The target is an HPt domain-containing protein from Anaerolinea.

Target sequence: MINPEPLDKLRKFFGAEGESFVREVVTRYLQGVEGMLTDLERFLQQQDTVQFARVAHTLKGNSASVGAEEVSSLAAELEMMGRNGDLSGAPEKILLLRNAFSIAKNELEQMLRGKAP

Starting binder sequence: SKMEEKIEEAAKLVVLFVKLLLDNPENVELFEDVMEKRLEKIFGAGLASKAIRKAKEKVSDPEYREKVEKMDDEELLEEFADFVEEVVEEEEEE

The two are predicted to dock like this:
């Protein structure tokens, strides 16, 4: 589920500090996703398509950065719904995204519990 | 000198941050927060926050992005060493 390439690239970027940097990025990502999902649900209820698209855009980029590709792909679809001004499919897409995130979260948390060098 | 070593070390981090911004145009909030904490170890929180903010402002200009994308690593280090010196000087008013 998690594509390892984005995080491996970050590890190589920072040499000896690479594992510490990657762990900080993953931790920050995991701490932020629930708030973004709550924001998406709030902006959906308000029919605020501009703010909905903005939050979806952030979630798309953050998810791609940690290799959570399914979460990123679903967030991209939500972003397009917001940009198009039509949120009619958003409730189902948010549920799919929550399921994809649950899987990605488990994999990322297992990564954080692994040995650090 | 110790200050020259700090400027060189900080410039290397800023160059890496700029490269990450260019490589990941979609969103940089995760990278920004972590990179800012790294710069705090060199200069302290105030200068680190200012350096990150100003680097983002410079790279947000499409013409500046194009200029920076043409630079090799040595040119980038010189560019951002000058940048770091300017940030430090702005905080040291007389």
């Amino acid at each position: 589920m998690i594509n390892p390439e984005p995080l491996d690239k970050l590890r190589k970027f920072f040499g000896a500090e690479g594992e510490s940097f990657v762990r900080e990025v993953v931790t920050r990502y995991l701490q932020g996703v629930e708030g973004m999902l709550t924001d998406l649900e709030r902006f959906l209820q308000q029919q605020d398509t501009v703010q909905f698209a903005r939050v979806a855009h952030t979630l798309k980029g953050n998810s791609a950065s940690v290799g959570a590709e399914e979460v990123s792909s679903l967030a991209a679809e939500l972003e397009m719904m917001g940009r198009n001004g039509d949120l009619s499919g958003a409730p189902e897409k948010i549920l799919l995204l929550r399921n994809a995130f649950s899987i990605a979260k488990n994999e990322l948390e297992q990564m954080l519990r692994g040995k650090a060098p | 000198s110790k200050m020259e070593e700090k400027i060189e070390e900080a410039a290397k981090l800023v160059v890496l941050f700029v490269k990450l911004l260019l490589d990941n145009p979609e969103n940089v909030e995760l990278f920004e927060d972590v990179m800012e904490k790294r710069l705090e170890k060199i200069f302290g929180a105030g200068l680190a926050s200012k350096a990150i903010r100003k680097a983002k402002e410079k790279v947000s200009d499409p013409e500046y992005r194009e200029k920076v994308e043409k630079m090799d690593d040595e040119e980038l280090l010189e560019e951002f060493a000058d940048f770091v010196e300017e940030v430090v000087e702005e905080e040291e008013e007389e």

All structures and binding changes described here are computed predictions, not measurements.

Q: With the starting binder as the reference, what does L30->R + F31->Q + R38->W do? On the binder's second helix, L30 rests against target V25, R28, Y29 and N62, and F31 against L10, V25 and S65. R38 forms salt bridges with target E17 and E24, hydrogen-bonds to S20 and leans on F21.

A: The mutant is predicted to bind far worse, and no reliable placement emerges. Polar groups at binder positions 30 and 31 probably suit this largely hydrophobic patch poorly, and tryptophan cannot form the salt bridges.

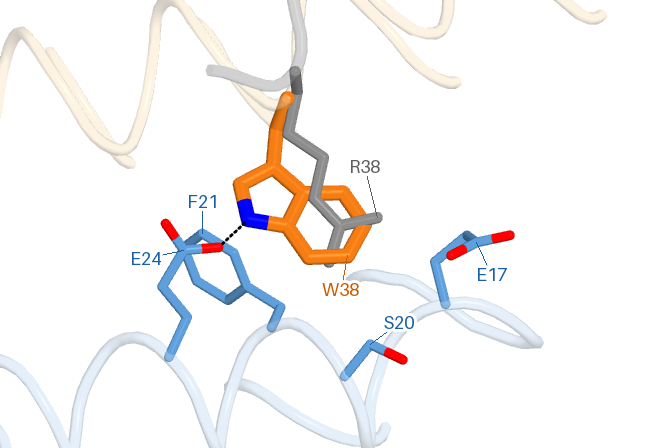
R38->W near target E17, S20, F21 and E24, with the old side chain gray, the new one orange and target residues blue. In every panel, a dashed line is a polar contact in that particular model; some don't hold up in repeat predictions, and the text doesn't count them.

Q: What about V34->R + M35->Q, further along that helix? Binder V34 sits against target F21, E24 and V25, while M35 touches F14.

A: The calculation strongly disfavors the pair and leaves the binding position uncertain. Burying charged or polar groups against phenylalanine and valine likely costs them water without supplying enough partners in return.

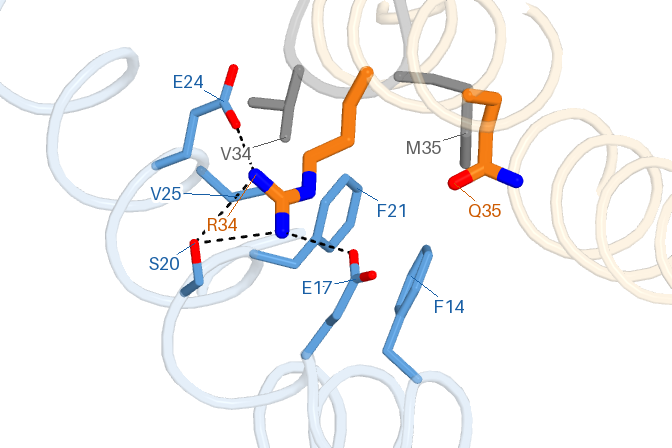
V34->R + M35->Q with target F14, E17, S20, F21, E24 and V25.

Q: How does L20->F + E26->H + L30->F fare? Binder L20, on the first helix, meets target F13 and F14. Loop residue E26 pairs with target K60, and L30 covers the patch around V25 and Y29.

A: It scores below the reference, with no dependable arrangement of the complex. The rigid rings may fit less well than leucines, and histidine gives up the negative charge facing target K60.

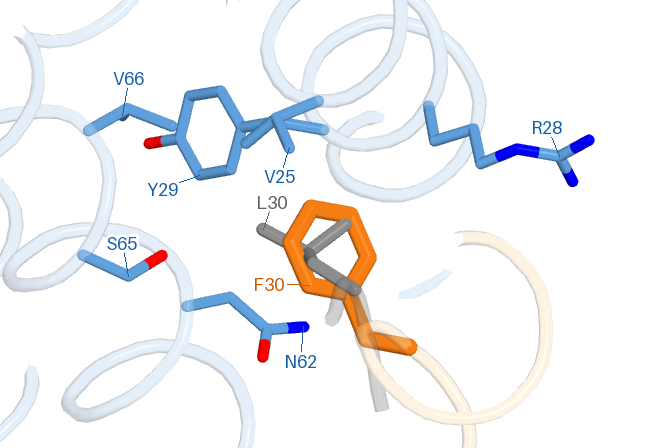
L30->F beside target V25, R28, Y29, N62, S65 and V66.

Q: And E26->Y + L30->Y, which replaces the binder's partner for target K60 and its leucine against V25, R28, Y29 and N62?

A: This is a predicted loss, and the binder's location is unclear. A poorly fitting ring at position 30 and the missing salt bridge are both plausible causes.

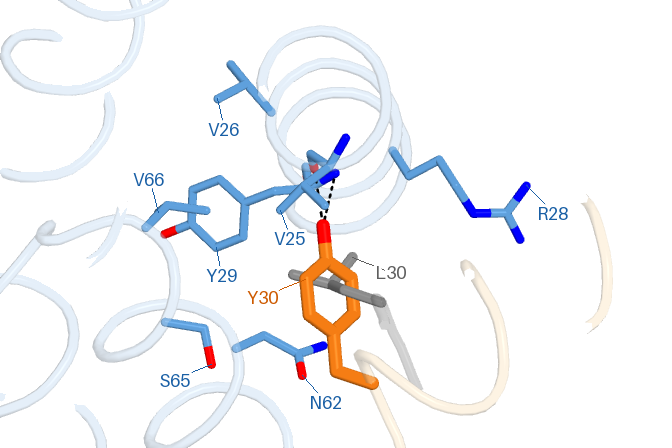
L30->Y among target V25, V26, R28, Y29, N62, S65 and V66.

Q: What follows from L16->F + R38->K? Binder L16, on the first helix, lies against target F13 and F14, and R38 reaches E17, S20, F21 and E24.

A: The change is predicted to be harmless, and the reference stays. F16 adds contact with target L10, while K38 keeps F21 and the E24 salt bridge but loses E17 and S20. Elsewhere, binder L13 meets target F21, and the bridge from binder D23 to target K9 disappears. These gains and losses may cancel.

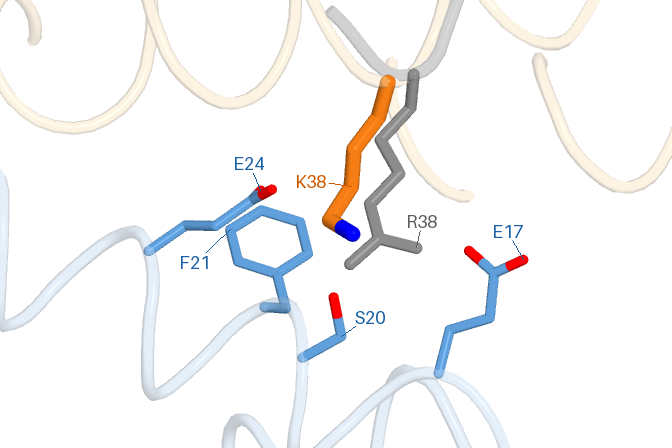
R38->K with target E17, S20, F21 and E24.

Q: How is E26->Y + L30->H + M35->L received? The original binder residues contact target K60, the V25 and Y29 patch, and F14, respectively.

A: The calculation disfavors it and offers no trustworthy complex. M35->L is chemically mild, so the polar ring at position 30 or the lost charge at 26 seems the likelier cause.

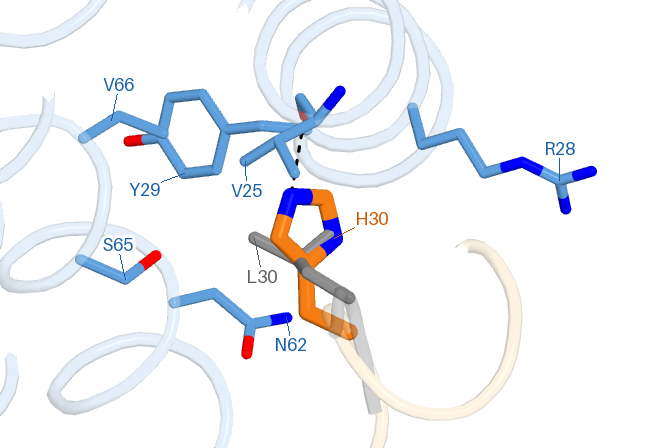
L30->H near target V25, R28, Y29, N62, S65 and V66.

Q: What happens with N27->I + L30->F? Binder N27, in the loop, only grazes target T58 and G61, whereas L30 nestles against V25, R28, Y29 and N62.

A: The mutant is predicted to bind worse, with its placement unresolved. Because binder E26 is intact this time, suspicion grows that a ring fits badly at position 30, although N27->I could also disturb the loop.

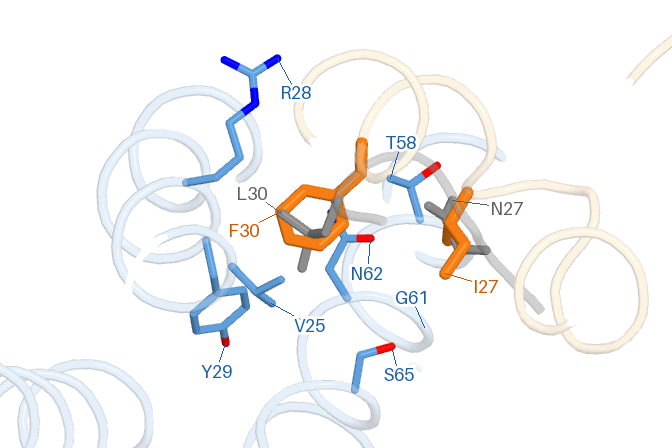
L30->F + N27->I with target V25, R28, Y29, T58, G61, N62 and S65.

Q: What does the calculation make of L16->V + F31->Y? Binder L16 touches target F13 and F14, and F31 touches L10, V25 and S65.

A: It scores about level with the reference, which is retained. Both new residues keep the old partners. Y31 adds a hydrogen bond to the backbone of target S65, and binder R38 adds one to that of S20. Extra hydrogen bonds need not help, perhaps because they merely replace bonds to water.

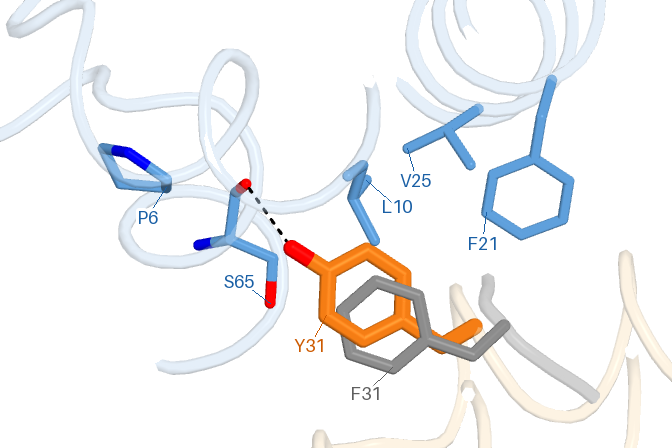
F31->Y beside target P6, L10, F21, V25 and S65.

Q: Does E29->A + V59->M + E94->Q matter? Binder E29 brushes target T58 and N62, while V59 on the third helix and E94 at the chain's end make no lasting target contact.

A: The predicted effect is neutral, so these mutations are not kept. A29 still skims target N62 and the other two remain uninvolved, which probably explains why so little changes.

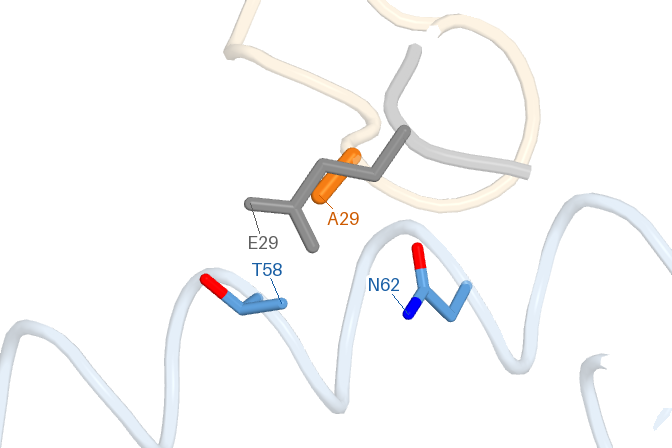
E29->A near target T58 and N62.

Q: Where does K19->R + L30->A + D33->N lead? Binder K19 lies along target F13, L30 occupies the V25 and Y29 patch, and D33 forms a salt bridge with R28.

A: It brings a large predicted loss and no convincing binding position. Alanine probably leaves a gap where leucine sat, and asparagine removes the charge paired with target R28. Neither effect is isolated from K19->R.

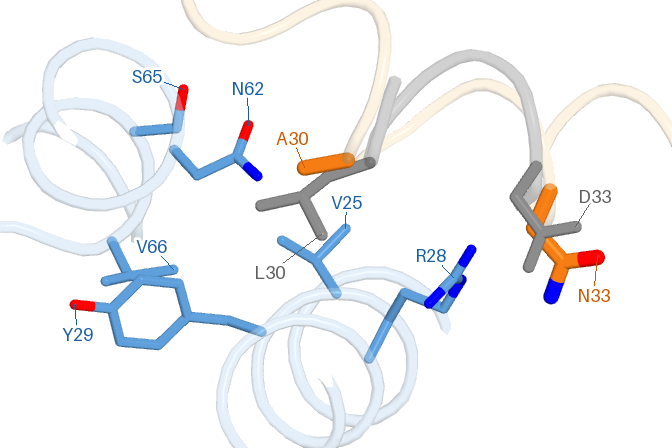
L30->A + D33->N, overlaid on the earlier design's pose, with target V25, R28, Y29, N62, S65 and V66.

Q: What of R38->Q + E93->A? Binder R38 engages target E17, S20, F21 and E24, while E93, on the last helix, has no regular partner on the target.

A: The pair is predicted to be harmful. Q38 retains only the contact with target F21, and A93 stays out of the interface. The likely cost is losing a positive charge beside the target's glutamates, at least in this version of the binder.

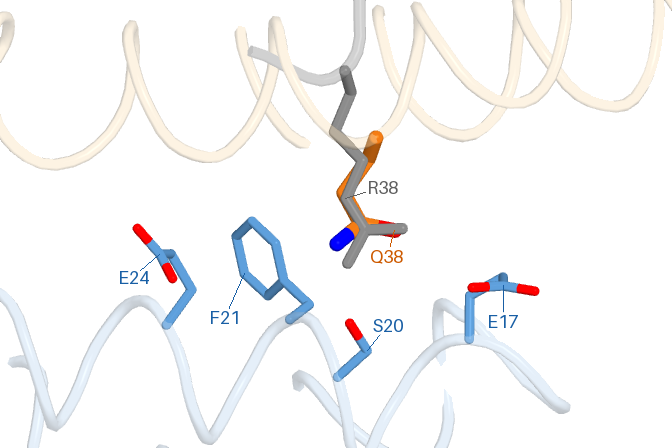
R38->Q with target E17, S20, F21 and E24.

Q: How does L16->Q + N27->R + R38->E compare? Binder L16 contacts target F13 and F14, N27 lightly touches T58 and G61, and R38 bridges to E17 and E24.

A: It scores below the reference, and the complex cannot be placed reliably. E38 would face like charges, making repulsion a reasonable guess, though the other mutations may contribute.

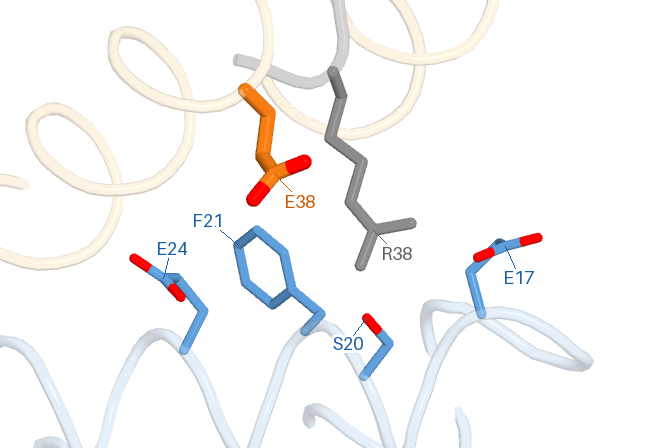
R38->E near target E17, S20, F21 and E24.

Q: What is the effect of E26->I + R38->V, at binder positions that form salt bridges with target K60 and with E17 and E24?

A: Binding is predicted to be worse, and the binder finds no well-defined position. Hydrophobic side chains cannot replace those charge pairs and may leave the target's charges poorly satisfied.

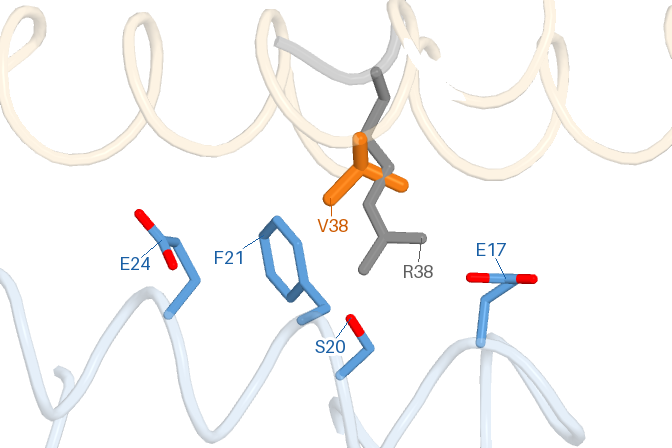
R38->V beside target E17, S20, F21 and E24.

Q: What comes of L16->G + E29->Q + K37->R? Binder L16 rests on target F13 and F14, E29 skims T58 and N62, and K37, on the second helix, makes no consistent target contact.

A: The calculation strongly favors this mutant, and it becomes the reference. R37 forms a salt bridge with target E24, despite lying near the like-charged R28. G16 only just reaches F13 and F14, Q29 loses touch with the target, and binder R38 engages target S20 more fully. The new bridge may help, and glycine may let the helices settle differently, but no mutation can be credited alone.

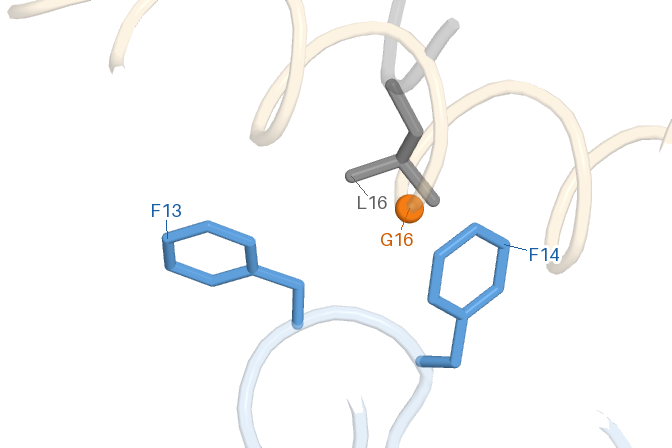
L16->G with target F13 and F14.

Q: From this reference, what does G16->W + F17->I + L30->V do? Binder G16 grazes target F13 and F14, F17 grazes F14, and L30 sits against V25, R28, Y29 and N62.

A: It is predicted to bind far worse. W16 spreads over target K9, L10, F13 and F14, and binder L13 and V15 pick up F21 and F13, respectively. However, binder L20 loses target L10, F13 and F14, V30 misses V25, and I17 has no stable contact. Phenylalanine was tolerated at position 16, but the larger tryptophan may displace L20, while valine may be too short at 30.

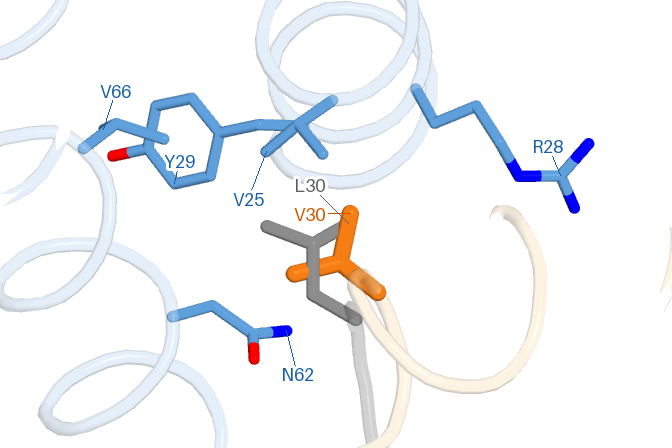
L30->V among target V25, R28, Y29, N62 and V66.

Q: What about F31->P + R38->Q? Binder F31 contacts target L10, V25 and S65, and R38 contacts E17, S20, F21 and E24.

A: This is a predicted gain, and the mutant becomes the reference. P31 touches target L10, F21 and S65, Q38 hydrogen-bonds to E24, and binder R37 lies against target R28. Binder L20 and M35 lose target F14, and L30 loses R28.

Proline near the start of a helix can be accommodated, and its compact ring may allow a different fit. R38->Q was part of an earlier predicted loss, so context seems to matter: R37 may now supply the local positive charge, or P31 may outweigh a cost.

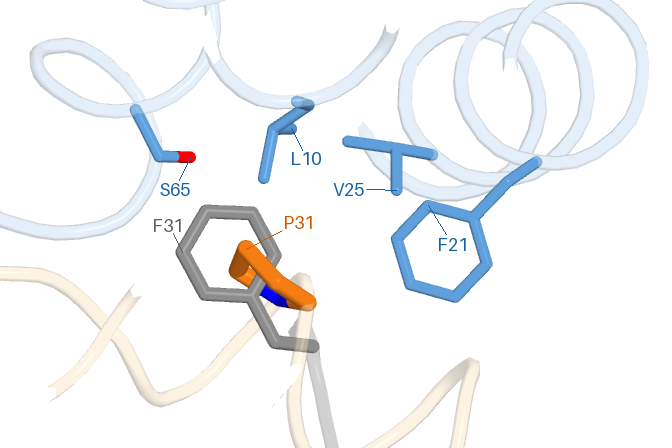
F31->P with target L10, F21, V25 and S65.

Q: How does L20->V + A81->M fare? Binder L20 now meets target L10 and F13, while A81, on the last helix, has no persistent target contact.

A: It is predicted to be harmless but no improvement, so the reference stands. V20 keeps target F13 but loses L10, and M81 remains uninvolved. Binder P31 also loses target S65, and R37 no longer rests on R28. The contacts alone do not explain the unchanged outcome.

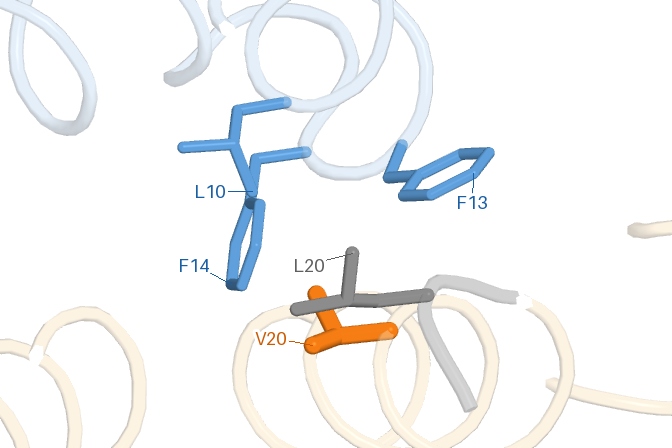
L20->V beside target L10, F13 and F14.

Q: Which design is best overall?

A: The one carrying L16->G + E29->Q + F31->P + K37->R + R38->Q. It is predicted to bind far better than the start, with a confidently modelled interface.

Final binder sequence: SKMEEKIEEAAKLVVGFVKLLLDNPENVQLPEDVMERQLEKIFGAGLASKAIRKAKEKVSDPEYREKVEKMDDEELLEEFADFVEEVVEEEEEE

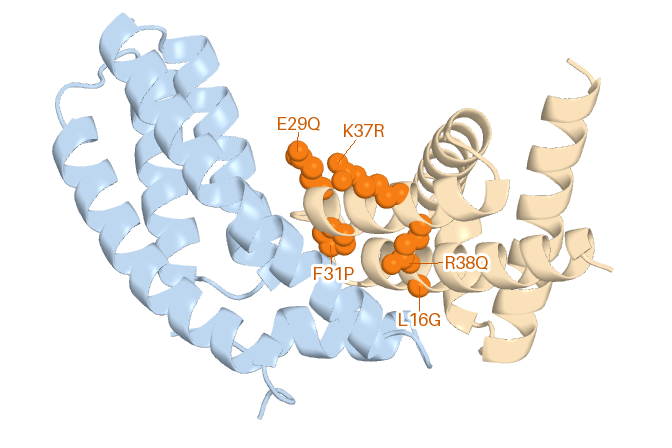
The final complex, with the target pale blue, the binder pale orange and side chains that differ from the start as orange spheres.

Q: What does this target want from a binder?

A: The predictions favor a hydrophobic center of modestly sized side chains. Binder L30 covers target V25, Y29 and N62, while P31 meets L10, F21 and S65. V34 lies against target F21, E24, V25 and R28, with M35 also on F21. On the first helix, binder L13 reaches target F14, and K19 and L20 flank F13. Valine is tolerated at position 20, and the best design has glycine at 16.

At the rim, the predictions favor polar partners: binder D23 for target K9, and positive or hydrogen-bonding side chains at 37 and 38 near target E24. In the final model, Q38 bonds to E24 while R37 rests against R28.

Every mutant replacing binder L30 or E26 is disfavored, so both are best kept. The predictions also argue against strongly polar residues at 31, 34 and 35, tryptophan at 16, and acidic or hydrophobic residues at 38. Because the mutations come in groups, these preferences remain inferences.